The target was the flavin reductase from Micromonospora.

Target sequence: MPRPHPGSTHVYSRPAWRCRTCGAPWPCQPAKLRLLGEYKKDRLALSMYLGTLLDVAVSEVPADSGENLLERFVSWARPPRRPRY

Starting nanobody (VHH), numbered sequentially along the chain: QVQLVESGGGLVQPGGSLRLSCAASGFNIKSHSMTWVRQAPGKGPEWIAVIYTGGSVQRTDSTKGRFTISRDNAKNTLYLQMTSLKPEDTALYYCAKHTLRSYGELKIYRGPGTQVTVSS

Backbone model:
């Protein structure tokens, strides 16, 4: 029986917003994949959850970093643009 | 304390339009992601649209672009502009605010909702 992985969910930390498992800026790639799978039938709900995290992160991540927090936290989870005709 | 109060619902014929309002108190809507959700009888809740703190929006594909979320920060009010209404849009519509507490718990605040009925 495999041991439980301590960071099996690849969850964020606060206020640093780094992954508790791999140390990368959250969301790391494994976190993105997990969330897309968990919300595969309700991507608007995923966007809501991520928007709530963004609301907190804008007050904790330095504003002068030049980083686009909307793109970091939310935009990667948007449905694809509508296809061409 | 956080309070959300929806209005603007009613009976409308197919093809009609309505604008729903959500008056917020106890917080500034510009500083939080806000959503519209609908609940049809006997069905689960359906998220309609979200507006983020920076003003960007996303909408569910199921409404085919007929509904537009917006806000007026000076009036602390969220809106849902509904057009080309269809009977399947009949539902209780409510707005919601999500708050992430310091220990990671997600707290959801919502209003009592406003009824939209689309019927000939």
């Amino acid at each position: 029986m495999p041991r439980p992985h301590p960071g099996s969910t690849h969850v964020y930390s606060r206020p640093a917003w780094r992954c508790r498992t791999c140390g990368a800026p959250w969301p790391c790639q494994p976190a993105k994949l997990r969330l897309l799978g968990e919300y595969k039938k309700d991507r608007l709900a995923l966007s809501m959850y991520l928007g709530t995290l963004l609301d907190v992160a804008v007050s904790e991540v330095p504003a002068d970093s030049g980083e686009n927090l909307l793109e970091r936290f939310v935009s990667w989870a948007r449905p694809p643009r509508r296809p061409r005709y | 304390q956080v309070q959300l109060v929806e209005s603007g619902g009613g009976l409308v014929q197919p093809g009609g339009s309505l604008r729903l309002s959500c008056a917020a108190s106890g917080f500034n809507i510009k500083s939080h992601s806000m959503t519209w959700v609908r609940q049809a009888p006997g069905k689960g809740p359906e998220w309609i649209a979200v507006i983020y703190t920076g003003g960007s929006v996303q909408r569910t594909d199921s409404t085919k672009g007929r509904f537009t979320i917006s806000r007026d920060n000076a009036k602390n009010t969220l809106y849902l502009q509904m057009t080309s209404l269809k009977p399947e849009d009949t539902a209780l519509y409510y707005c919601a605010k999500h708050t992430l507490r310091s220990y990671g718990e997600l707290k959801i605040y919502r209003g009592p909702g406003t009824q939209v009925t689309v019927s000939s």

All structures and binding effects were computed rather than measured.

As a result of S33N/R101E/L106T, predicted affinity decreased. In the starting nanobody, Ser33 of CDR1 lay against target Gly51, hydrogen-bonded to its backbone, and used its own backbone to bond to target Asp55. In CDR3, Leu106 rested on target Thr52 and Arg101 grazed target Arg14. The mutant could not be placed reliably, so disruption of the fit at Gly51 or Thr52 was only a possible cause.

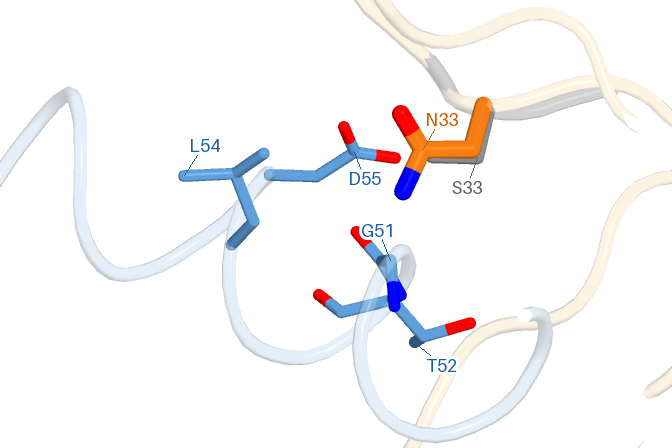
S33N is overlaid on the earlier pose, with the old side chain gray, the new one orange, and target Gly51, Thr52 and Asp55 blue. Here and below, any dashes link polar atoms that lie close in one sampled model; a bond that most other predictions lack is treated as absent in the text.

Following S31N/Q58E, the nanobody was predicted to bind more weakly. Gln58 of CDR2 had hydrogen-bonded to target Ser47 and leaned on target Arg78, while binder Ser31 had only brushed target Asp55. Glutamate might be expected to suit a nearby arginine, but no dependable complex emerged, and the loss could not be assigned to either mutation.

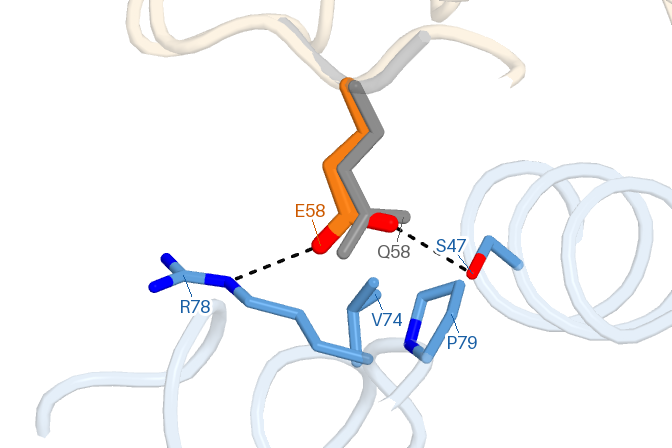
Q58E is shown with target Ser47, Val74 and Arg78.

According to the structural model, H32Y/H98N decreased binding. His98 of CDR3 had covered target Met48 and Thr52, whereas binder His32 had made marginal contact with target Asp55. The new binding mode was uncertain, but the smaller asparagine may have covered Met48 less well than the histidine ring.

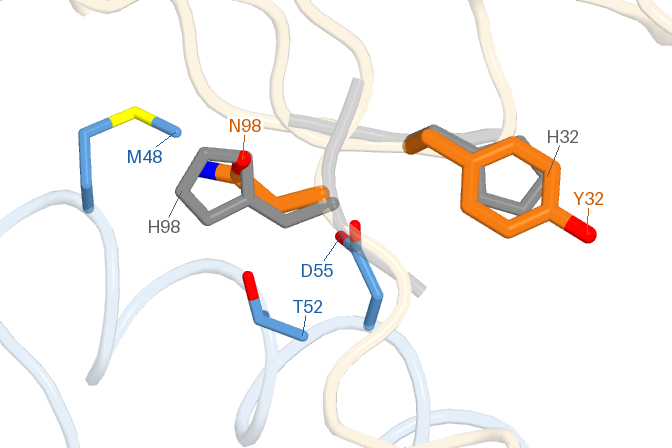
H98N and H32Y are overlaid on the earlier pose beside target Met48, Thr52 and Asp55.

As a result of H32K/T53Y/L100M, computed affinity fell. Binder Leu100 had occupied a hydrophobic patch formed by target Tyr12, Leu53 and Val56, and binder Thr53 and His32 had bordered target Asp55. Any attraction between lysine and that aspartate was apparently insufficient, although no reliable geometry was obtained. The starting nanobody remained the working design.

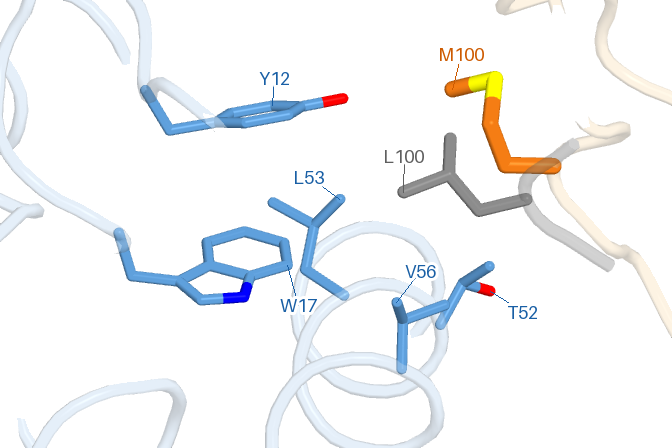
L100M is overlaid on the earlier pose near target Tyr12, Leu53 and Val56.

Following Y52F/Q58E, the nanobody was predicted to bind more strongly. Phe52 of CDR2 kept the tyrosine's contacts with target Ser47, Gly51, Leu70 and Val74, suggesting that this largely nonpolar surface had no need of the hydroxyl. Binder Glu58 retained the hydrogen bond to target Ser47 and lay against target Leu44 instead of Arg78. Elsewhere, binder Leu106 reached target Tyr49, and binder Thr53 lost its packing against target Asp55. Because Q58E had also appeared in an unfavorable design, Y52F was the likelier contributor, though neither was tested alone. This became the working design.

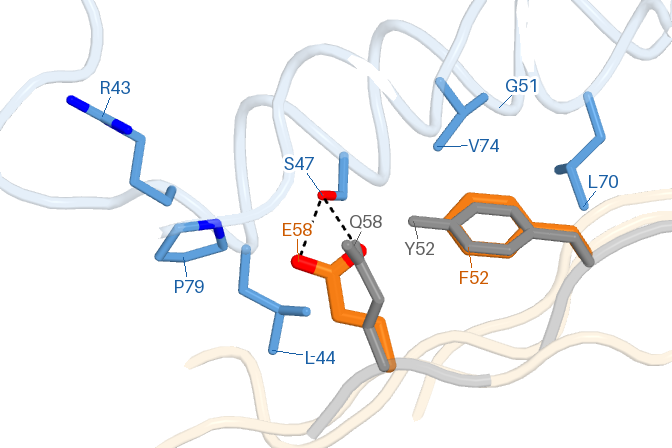
Y52F and Q58E are shown with target Leu44, Ser47, Gly51, Leu70 and Val74.

According to the model, S33D/F52Y/I108E greatly decreased binding. Binder Ser33 had hydrogen-bonded to both Gly51 and Asp55 of the target, so an aspartate there would bring two negative charges together. F52Y restored the hydroxyl near target Leu70 and Val74, while binder Ile108 had no persistent contact. Without a trustworthy structure, charge repulsion remained an inference.

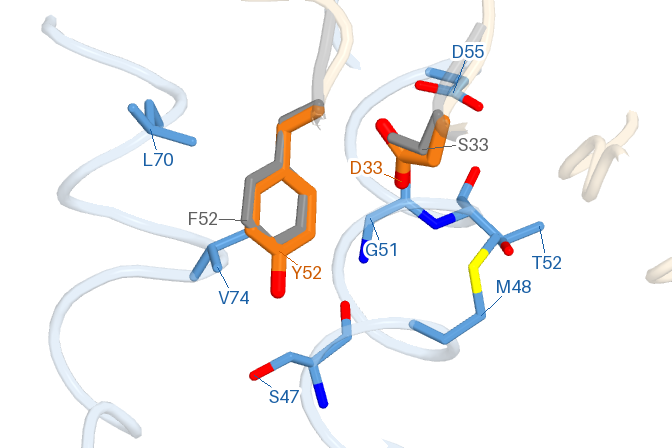
F52Y and S33D are overlaid on the earlier pose with target Gly51, Asp55, Leu70 and Val74.

As a result of S33N/T35V, predicted affinity dropped sharply. Binder Thr35 had rested against target Met48, and valine preserved its shape while removing its hydroxyl. Asparagine at position 33 may have been unable to reproduce the serine's hydrogen bonds, but the complex was too uncertain to separate these effects.

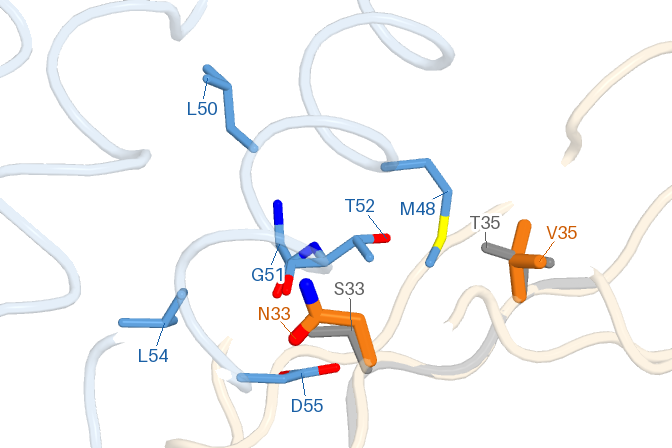
S33N and T35V are overlaid on the earlier pose beside target Met48, Gly51 and Asp55.

Following T53A/T99Y, the nanobody was expected to bind far more weakly. Binder Thr53 had hydrogen-bonded to target Asp55 in the working design, and binder Thr99 had skimmed target Thr52. The mutant had no well-defined placement; losing a hydroxyl at one site and adding a bulky ring at the other were both plausible causes.

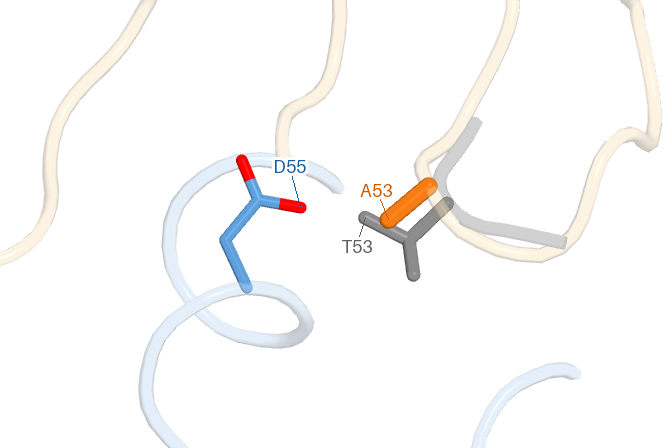
T53A is overlaid on the earlier pose next to target Asp55.

In the structural model, F52T/L100M greatly decreased binding. Threonine was probably too small to span the target surface from Ser47 to Val74 that binder Phe52 had covered. Methionine again replaced the branched leucine against target Leu53 and Val56. Both mutations altered hydrophobic contacts, but the resulting interface could not be resolved.

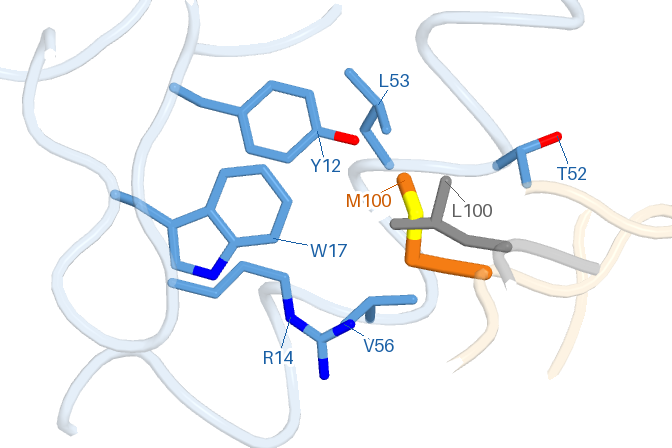
L100M is overlaid on the earlier pose among target Tyr12, Trp17, Leu53 and Val56.

As a result of S33Y/T99N, computed affinity fell steeply. Binder Ser33 had sat directly against the target helix at Gly51, where a rigid aromatic ring may not have fitted. Binder Thr99 had little contact to lose, although its role could not be excluded without a credible complex.

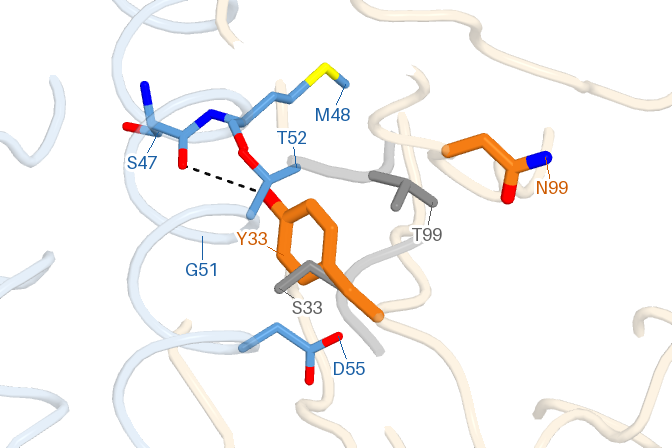
S33Y and T99N are shown with target Met48, Gly51, Thr52 and Asp55.

Following E58Q/R59K/L100Y, the nanobody was predicted to bind more weakly. It also adopted a different pose. Binder Gln58 left target Leu44 and Ser47 for Asn68 and Leu69, hydrogen-bonding to the latter's backbone, and the backbone of binder Lys59 bonded to target Asn68. Binder Tyr100 kept target Val56 but exchanged Leu53 for Thr52. These new contacts apparently did not compensate for those given up.

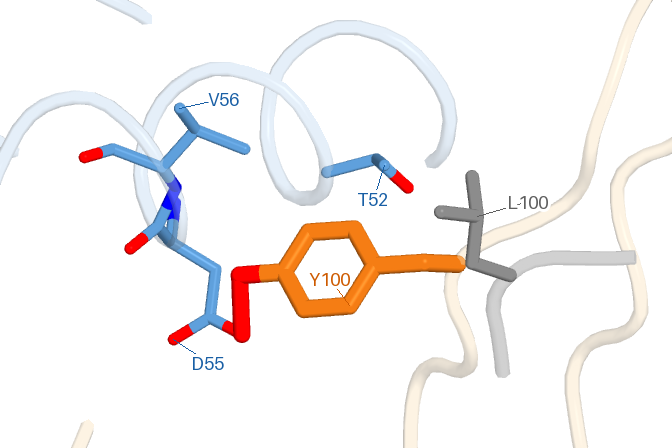
L100Y is shown with target Thr52, Asp55 and Val56, with the old binder overlaid on the new pose.

According to the model, Y103W greatly decreased binding. Tyr103 of CDR3 had made no sustained target contact, and the mutant could not be positioned with confidence. The contacts therefore did not explain the result, though the larger ring might have altered the loop's shape.

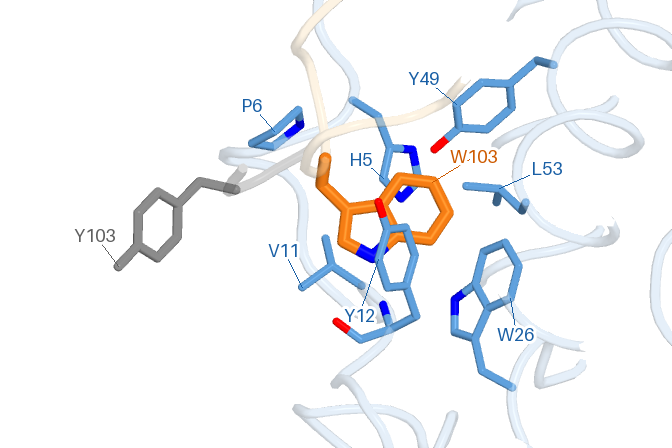
Y103W is overlaid on the earlier pose near target Tyr12, Trp26 and Tyr49.

As a result of S102E, predicted affinity increased. Neither serine nor glutamate at this CDR3 position engaged the target consistently, so direct contacts did not account for the gain. Longer-range attraction to the arginine-rich target was one possibility. The mutation was carried into the working design.

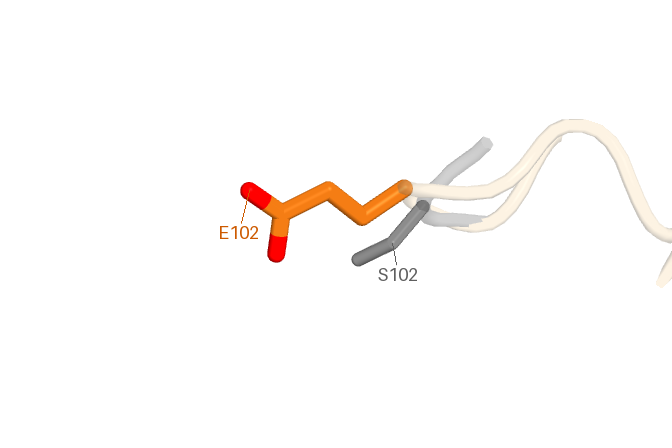
S102E is shown with no target residue close enough to be drawn.

Following S33E/T35F/V50M, the nanobody was expected to bind far more weakly. Binder Thr35 and Val50 had both abutted target Met48, and enlarging them together may have crowded it. S33E also put a negative charge near target Asp55, as S33D had. The modelled complex was too unreliable to distinguish these explanations.

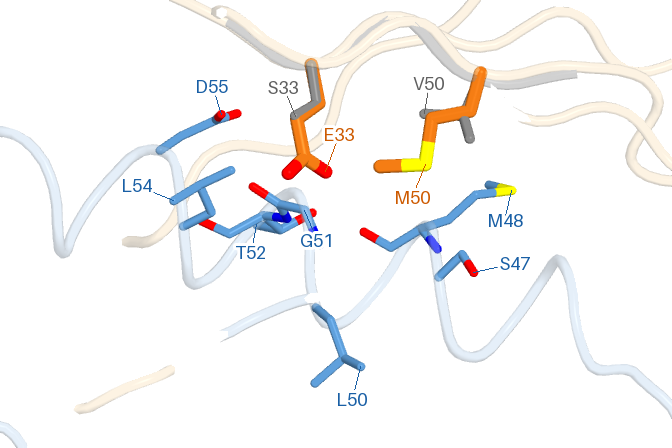
S33E and V50M are overlaid on the earlier pose beside target Met48, Gly51 and Asp55.

According to the structural model, F52Y/T53P/L106I decreased binding. Binder Tyr52 retained target Gly51, Leu70 and Val74 but traded Ser47 for Leu54. Binder Pro53, like the threonine, only brushed target Leu54 and Asp55, and binder Ile106 preserved the contacts with target Tyr49 and Thr52. The result was consistent with a preference for phenylalanine at position 52, although proline could also have strained CDR2.

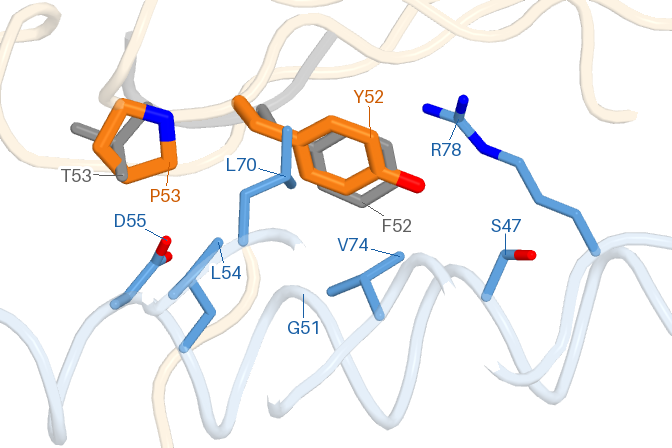
F52Y and T53P are shown with target Ser47, Leu54, Asp55, Leu70 and Val74.

As a result of S33M/G54N/G104D, computed affinity increased. Binder Met33 gave up the serine's side-chain hydrogen bonds but kept the backbone bond to target Asp55, and lay across target Gly51 and Met48. A flexible, nonpolar chain may have suited the space that glycine leaves on the helix. Binder Asn54 added a contact with target Leu70, while binder Asp104 settled against target Tyr12 and formed a salt bridge with target Arg14.

The surrounding interface also adjusted. Binder His32 closed on target Asp55, and binder Ser56 and the Val57 backbone hydrogen-bonded to target Arg78. Binder Trp47, Phe52 and Leu106 lost contact with target Leu44, Gly51 and Thr52, respectively. No mutation could be credited alone, and all three entered the working design.

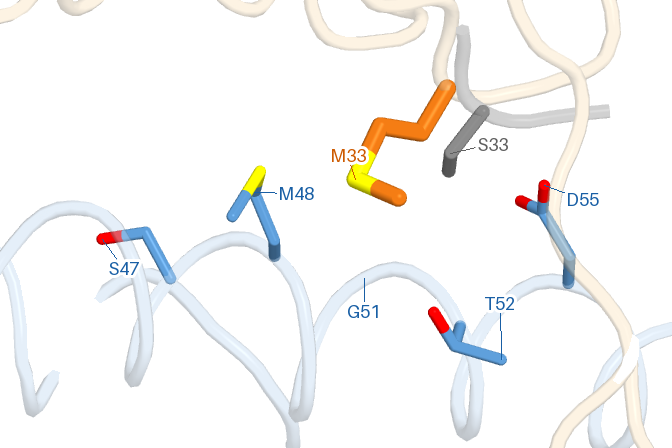
S33M is shown with target Met48, Gly51 and Asp55.

Following M33S/H98Y, the nanobody was predicted to bind far more weakly. Binder Ser33 recovered its hydrogen bonds but no longer reached target Met48, which binder Tyr98 now touched in addition to target Met1 and Thr52. Several earlier contacts returned, while binder His32, Val50 and Asn54 lost their packing against target Asp55, Leu44 and Leu70, respectively. Met33, His98 or both therefore appeared to support the more favorable arrangement.

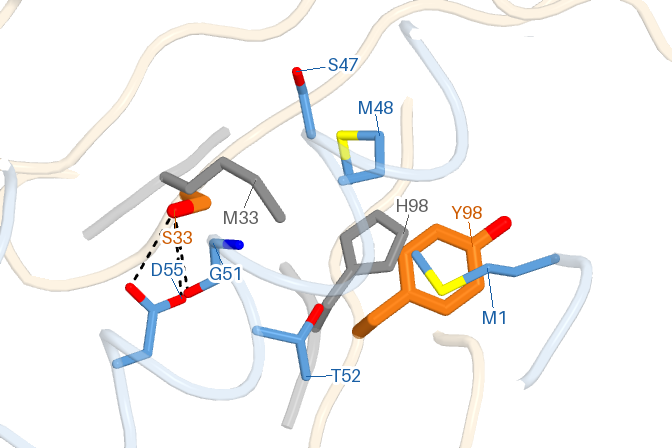
M33S and H98Y are shown with target Met1, Met48, Gly51, Thr52 and Asp55.

The best design carried S33M/Y52F/G54N/Q58E/S102E/G104D. It had a confidently modelled interface and was predicted to bind far more strongly than the starting nanobody.

Final sequence: QVQLVESGGGLVQPGGSLRLSCAASGFNIKSHMMTWVRQAPGKGPEWIAVIFTNGSVERTDSTKGRFTISRDNAKNTLYLQMTSLKPEDTALYYCAKHTLREYDELKIYRGPGTQVTVSS

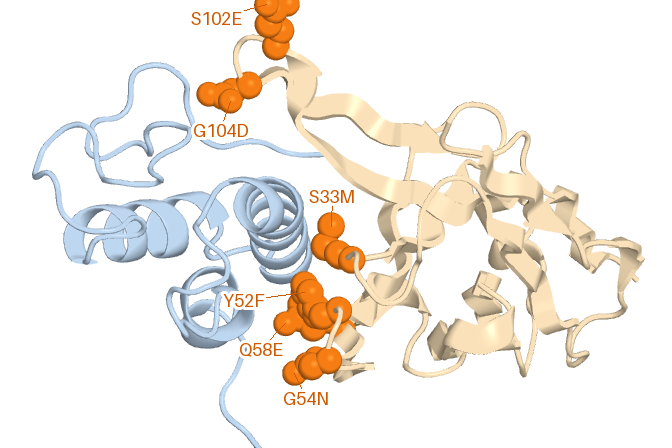
The final complex is shown with the target pale blue, the binder pale orange, and side chains that differ from the start as orange spheres.

Overall, the predictions favored a largely nonpolar binder surface against the target's helices. This comprised flexible Met33 over target Met48 and Gly51, aromatic Phe52 against target Ser47, Leu70 and Val74, and branched Leu100 against target Leu53 and Val56. Binder Thr35 and Trp47 flanked target Met48, Val50 met target Leu44, and His98 and Leu106 covered target Thr52 and Tyr49, respectively. Around this core, the favored binder residues were polar or acidic: Glu58 and Asp104 formed salt bridges with target Arg78 and Arg14, Ser56 hydrogen-bonded to target Arg78, His32 hydrogen-bonded to target Asp55, and Asn54 bordered target Leu70. Binder Glu102 helped without a stable contact.

The predictions disfavored tryptophan at binder position 103. They also disfavored designs with acidic residues, asparagine or tyrosine at 33, tyrosine or threonine at 52, added bulk at both 35 and 50, or replacements for Thr53, His98 or Leu100, although these mutations were evaluated only in combination with others.